Side-chain substitutions in a minibinder for bacterial [ribosomal protein bS18]-alanine N-acetyltransferase

Target sequence: MAIEDLDEVMEIERLSFVSPWTGRLFEETLGSSVSTSVVMEKGGSVVGYVILYAVKPEAHILNIAVHPKHRGKGYGAGLINYVLNHFKLQKVTEFFLEVREGNIGAIRLYRRYGFEKIGKRKKYYTETNEDAVVMRLSLPG

Starting binder sequence: SHFRRSDVGSLEGMKDALRVLLSRYAAFMPLEEAFQRALRFLENAIEQHPQFAPFYDELVEVIREEKRRLQ

A model of the two together, with the target as the first chain:
């Protein structure tokens, strides 16, 4: 992900979340040495992105989205596969994420990859009064 | 599929990382334990990114401030 991607990323972010990240937060995250920002492109357009903090042995997914027009085509799985394969080679063995409790499709996807619920943050999403589910994937050694 | 990646770092980005991670750890362990886990993350981060070593005390204080906010 580069600065020139932010207009497309911000469009996806606004379409995907009730409380979207600000442009400033994306810019600050792009500037972090512990952050990794990945875009997925199809036909020269950004179709999805993932942002994570990675300091071995841990990686923390902070934000992941697929453009609404491109959902149901396996691109979310593609982003997860990319992150797991890339950071496994860098000796990351634990992956963490948070997901809205009502996002059953995303939770099902993460469970398919071996993520398990380890906790929750009560009423984290104040606009919908929903809990955030905290999930962890541990890779064998 | 085509993937592009960026790994450029900043001090402000590290501060934000530590705040987020403390809050996330506190979701599944006691706050004092989450604080120690965030310190371990910072120590690992400095080992892997030595350019942050001069800012260690400032970064520890960010974690302490966030811990106070969560109490």
């Amino acid at each position: 992900m580069a600065i020139e991607d932010l207009d497309e990323v911000m469009e996806i972010e606004r379409l995907s979340f009730v409380s979207p990240w600000t442009g400033r937060l994306f810019e600050e995250t792009l500037g972090s040495s512990v952050s990794t920002s990945v875009v997925m492109e199809k036909g020269g357009s950004v179709v999805g992105y993932v942002i994570l903090y990675a300091v071995k042995p841990e990686a923390h997914i902070l934000n992941i989205a697929v453009h609404p027009k491109h959902r149901g085509k396996g691109y979310g799985a593609g982003l997860i596969n990319y992150v797991l394969n890339h950071f496994k080679l860098q000796k990351v063995t634990e992956f963490f994420l948070e997901v809205r409790e009502g996002n059953i499709g995303a939770i099902r996807l993460y469970r398919r990859y071996g993520f398990e619920k380890i906790g929750k943050r009560k009423k984290y999403y104040t606009e919908t009064n929903e809990d955030a589910v905290v999930m962890r994937l541990s890779l064998p050694g | 599929s085509h993937f592009r990646r960026s790994d450029v770092g900043s001090l402000e980005g590290m501060k934000d990382a530590l705040r987020v991670l403390l809050s996330r750890y506190a979701a599944f362990m006691p706050l004092e334990e989450a604080f120690q886990r965030a310190l371990r993350f910072l120590e690992n981060a400095i080992e892997q990114h030595p350019q942050f070593a001069p800012f260690y005390d400032e970064l520890v204080e960010v974690i302490r401030e966030e811990k106070r906010r969560l109490q």

All structures and binding outcomes described here are computed, not measured.

1. What does V8G, in the binder's strand, do to the starting design? Predicted affinity rises, and this variant becomes the current lead. Position 8 keeps its backbone hydrogen bond to target S32 and loses the one to S33, while binder S10, G13 and H49 gain contacts with target E28, Y53 and V34, respectively. Glycine's flexibility may let the neighboring chain settle differently.

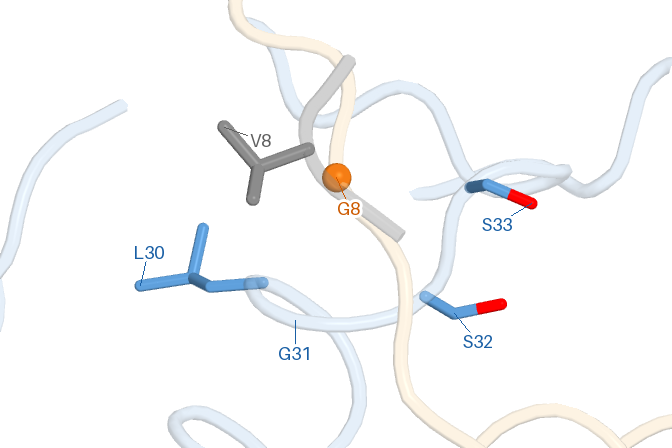
V8G beside target G31, S32 and S33, with the old side chain in gray, the new one in orange and target residues in blue. Here and below, any dashes link polar atoms that lie close in one sampled model; a bond that most other predictions lack is treated as absent in the text.

2. How does Y25Q fare in the binder's first helix? Computed binding goes down sharply. The tyrosine hydrogen-bonds to target E58 and H60 and lies against H60, whereas glutamine only rests against target F96. Although also polar, it probably lacks the reach and flat surface this site favors.

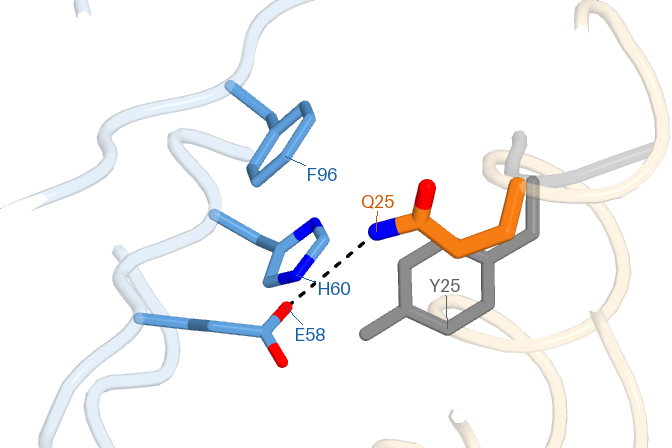
Y25Q with target E58, H60 and F96.

3. What follows from F3I+D7G in the strand? The variant is predicted to bind more weakly. Isoleucine keeps the phenylalanine's contacts with target V38, M40 and Y82 but misses G78 and L79, and glycine gives up the aspartate's hydrogen bond to target T36. This round alone cannot apportion the loss.

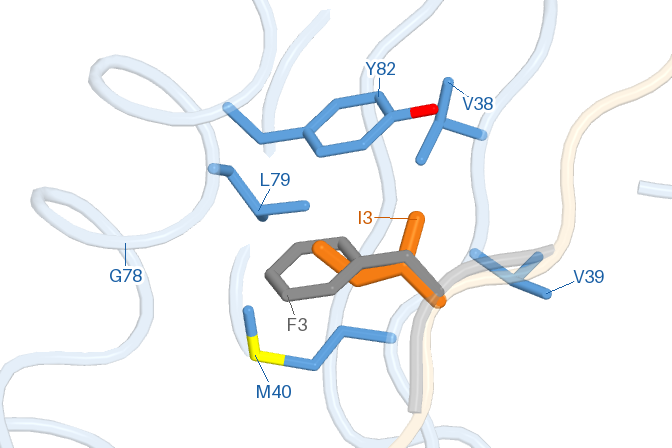
F3I among target V38, M40, G78, L79 and Y82.

4. Does reversing a charge in the first helix with D16R matter? Predicted affinity is about the same, and the substitution is not kept. The aspartate sits near the similarly charged target E28, while arginine leans on target L25. Removing that apparent repulsion seems to bring no net benefit.

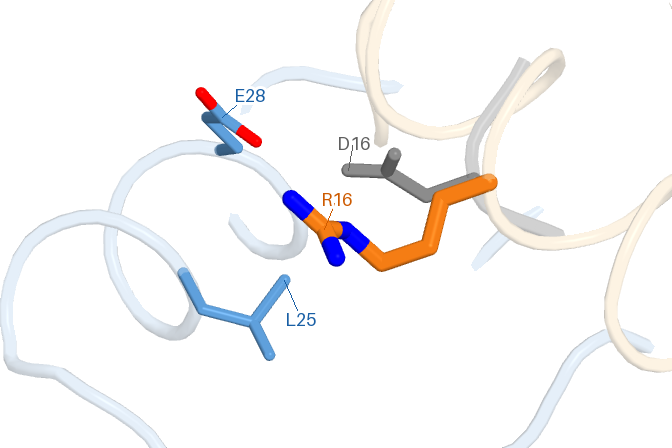
D16R with target L25 and E28.

5. What is the effect of R37F in the second helix? It brings a predicted loss. Arginine forms salt bridges with target E58 and E94, but phenylalanine finds no lasting partner. This acidic patch appears to suit a positive charge better than a nonpolar ring.

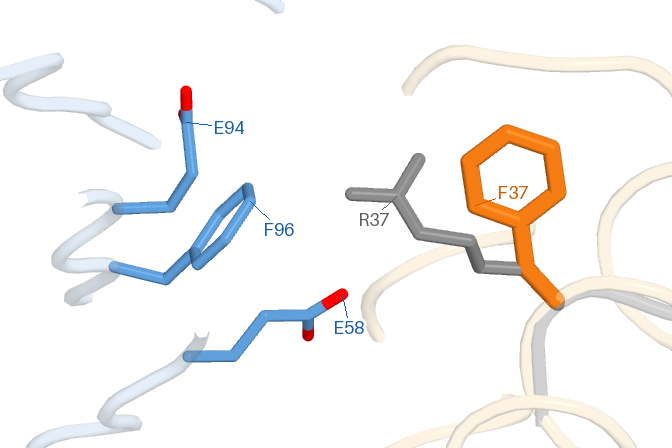
R37F near target E58, E94 and F96.

6. How does D16N+N44Y, spanning the first two helices, compare with the current lead? It is a poorer predicted binder. The new N16 removes the charge near target E28 but only grazes L25 and L62. Binder Y44 meets target P57, which N44 hardly reaches, and binder Q48 loses contact with target V55. These contacts do not clearly explain the decline.

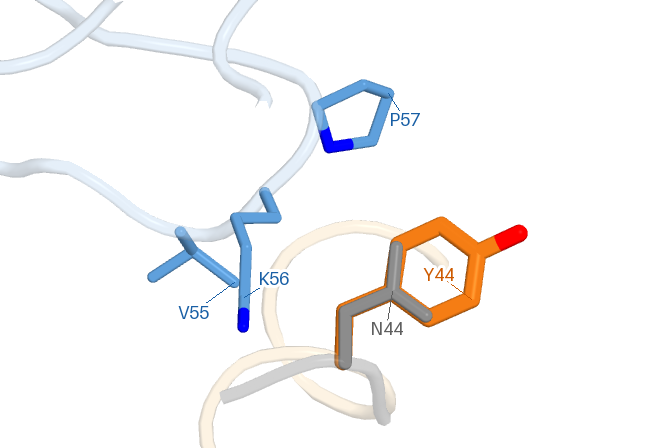
N44Y beside target V55, K56 and P57.

7. What does D7S do in the strand? Computed binding holds roughly steady, and D7 stays. Serine merely brushes target S35 and T36, so the aspartate's hydrogen bond to T36 looks dispensable. That casts suspicion on F3I in round 3, though glycine need not behave like serine.

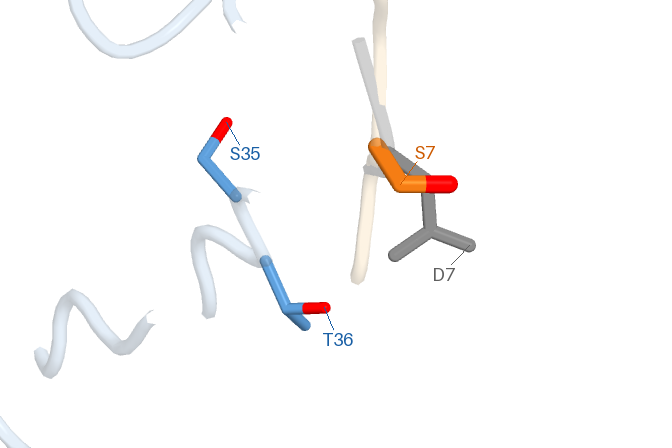
D7S with target S35 and T36.

8. And F3V on its own? Predicted affinity falls. Valine still reaches target V38 and Y82, but no longer M40, G78 or L79. Together with round 3, this suggests that smaller branched side chains underfill the hydrophobic site between the target's strand and helix.

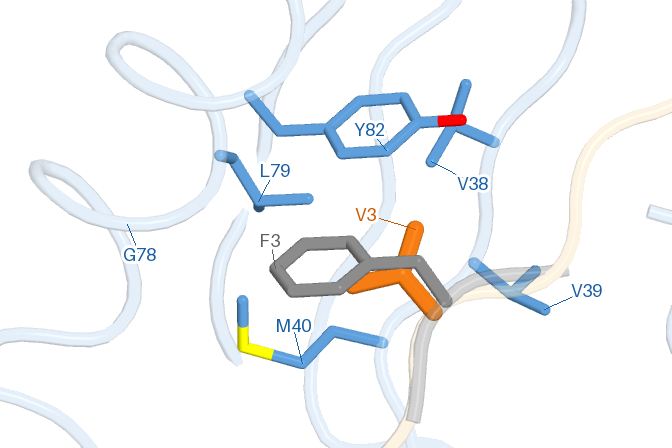
F3V among target V38, M40, G78, L79 and Y82.

9. What comes of R5M+L21A, in the strand and first helix? The pair gives a predicted gain and is carried forward. Methionine retains the arginine's contacts with target T36, V38 and H86 and adds Y82, while alanine largely withdraws from target H60. Binder S6 now hydrogen-bonds to target S37, and binder D16 to target Y53. Either substitution, or both, could be responsible.

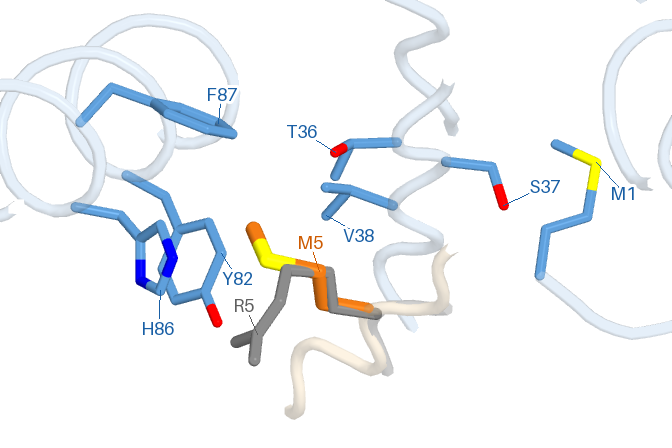
R5M with target T36, V38, Y82 and H86.

10. How does the first helix take D16W+A27W? The design is predicted to bind far more weakly. Binder W16 trades the aspartate's hydrogen bond and packing with target Y53 for contacts with target W21 and L62. Binder W27 adds target K120 and R121 to alanine's contact with V134. Losing Y53 or accommodating the bulky rings may outweigh the added surface.

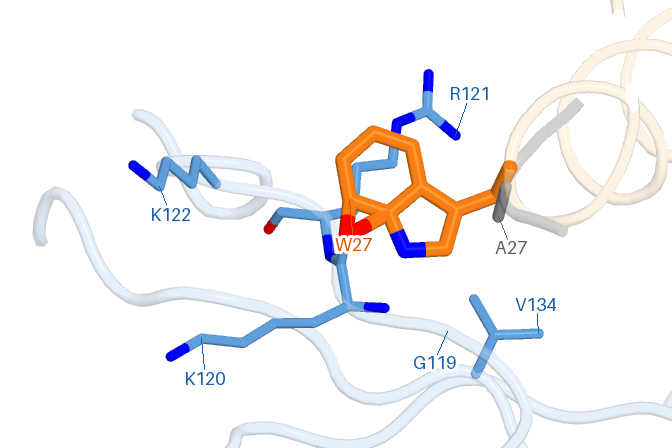
A27W beside target K120, R121 and V134.

11. What about S10Y+Q48I, in the loop after the strand and in the second helix? The predicted loss is large. Tyrosine preserves the serine's contacts with target G31. Isoleucine lies against target V55 and K56, but its side chain cannot replace glutamine's hydrogen bond to the K56 backbone. That is a plausible cost, although neither substitution is tested alone.

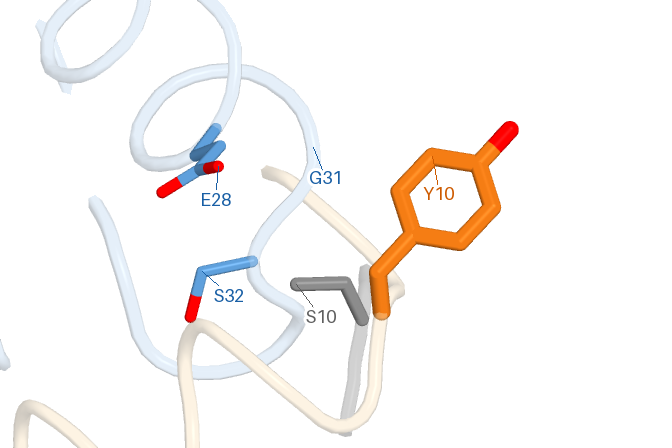
S10Y near target E28, G31 and S32.

12. Does F52L+R69Q, in a later loop and the third helix, shift the prediction? Computed binding is essentially unchanged, and the current lead stands. Leucine loses most of the ring's contact with target S33, while glutamine removes a positive charge near target R121. The effects may be small or may cancel.

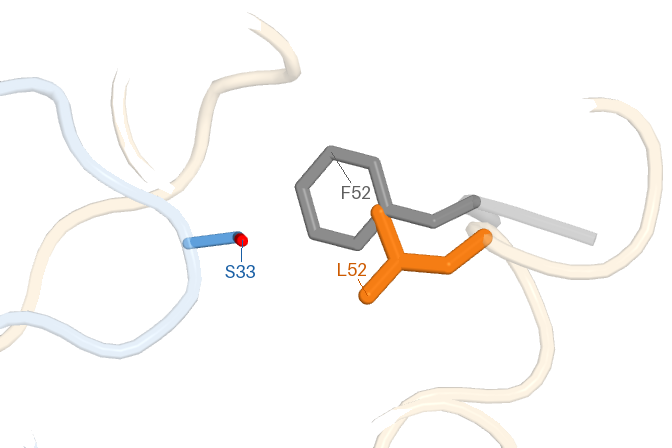
F52L beside target S33.

13. What happens with G13V in the first helix? The variant is predicted to bind more tightly and becomes the current lead. Glycine scarcely reaches target V34 and Y53, whereas valine nestles against both. Its compact hydrophobic side chain probably fills space left empty before.

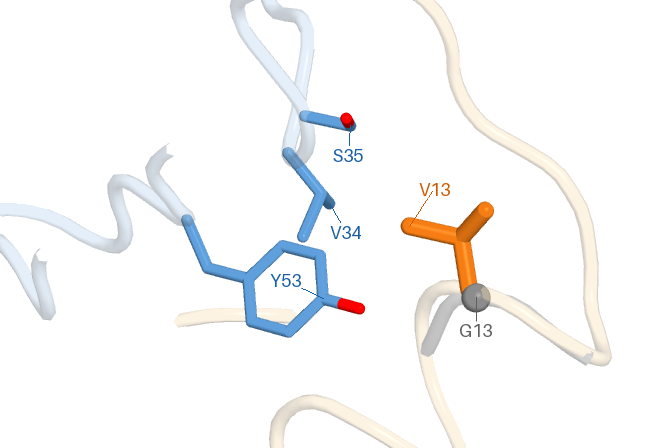
G13V with target V34, S35 and Y53, the previous binder superimposed on the new pose.

14. Where does G9Y+D16I, in the first loop and helix, leave the design? Predicted affinity falls steeply. Glycine lightly contacts target S33, and tyrosine finds no stable partner. Isoleucine meets target L25 but gives up the aspartate's interactions with Y53. This echoes round 10, though lost loop flexibility could also contribute.

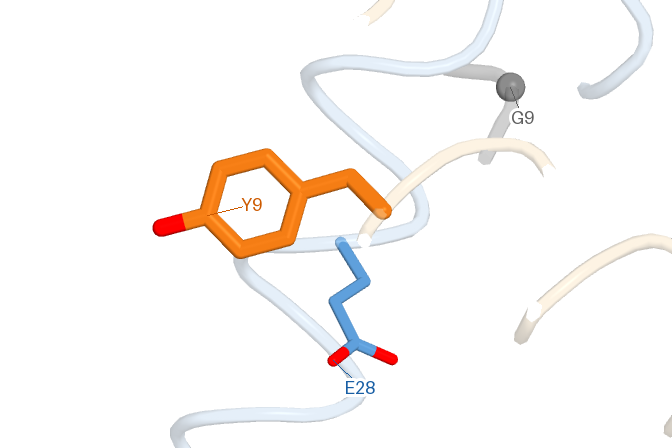
G9Y with target E28, the previous binder superimposed on the new pose.

15. Does D7S behave differently in the current lead than in round 7? No: predicted affinity again hardly moves, and the substitution is left out. The hydrogen bond to target T36 gives way to glancing contacts with L30, S32, S35 and T36, further evidence that it contributes little.

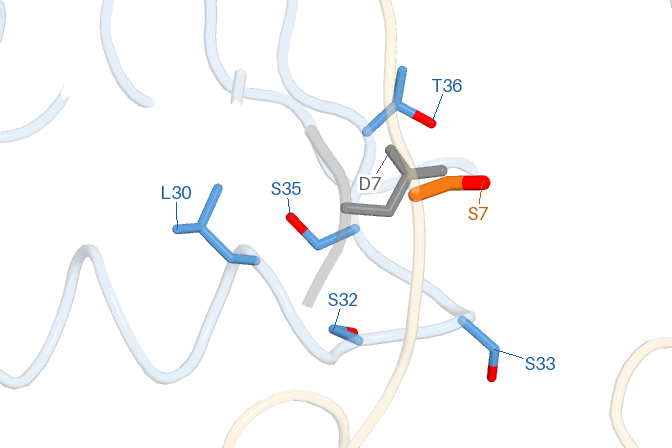
D7S among target L30, S32, S35 and T36.

16. What results from trimming the strand's side chains with M5A+D7G? Computed binding stays about level, so the current lead is retained. Alanine loses methionine's contacts with target T36, V38, Y82 and H86, and glycine loses the hydrogen bond to T36. The contacts do not explain this tolerance, which hints that round 9 owes more to removing binder R5 or L21 than to adding methionine.

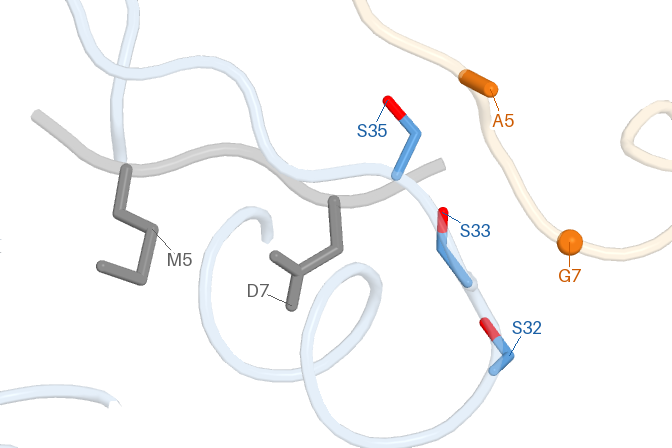
M5A+D7G with target S32, S33 and S35, the previous binder superimposed on the new pose.

The best design overall is that of round 13, which carries R5M+V8G+G13V+L21A and is a far better predicted binder than the start.

Final sequence: SHFRMSDGGSLEVMKDALRVALSRYAAFMPLEEAFQRALRFLENAIEQHPQFAPFYDELVEVIREEKRRLQ

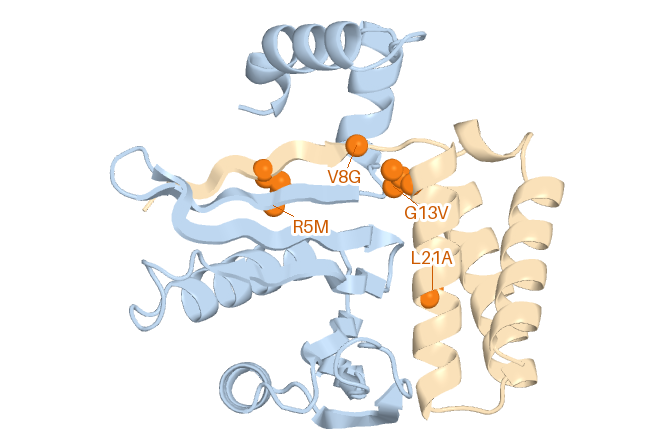
The whole final complex, with the target in pale blue, the binder in pale orange and side chains that differ from the start as orange spheres.

For this target, the predictions favor a binder strand whose backbone pairs with target S37, V39 and E41, with a large aromatic side chain at binder position 3 against target M40, G78, L79 and Y82. They prefer glycine to valine at binder position 8, and a compact hydrophobic residue at position 13 against target V34 and Y53. Binder M5 and A21 are favored as a pair, though positions 5 and 7 appear tolerant.

On the target's acidic surface, the predictions favor binder Y25 hydrogen-bonding to target E58 and binder R37 pairing with target E58 and E94. Binder R24 forms a modelled salt bridge with target E98 but is never varied. Support for binder Q48, and for D16 once it engages target Y53, comes only from paired substitutions, and D16 tolerates arginine before that contact forms.

The predictions argue against shrinking binder F3, replacing Y25 with a shorter polar residue or exchanging R37 for a nonpolar ring. Less certainly, they also disfavor bulky aromatics at binder positions 9, 10, 16, 27 and 44, each seen only alongside another substitution.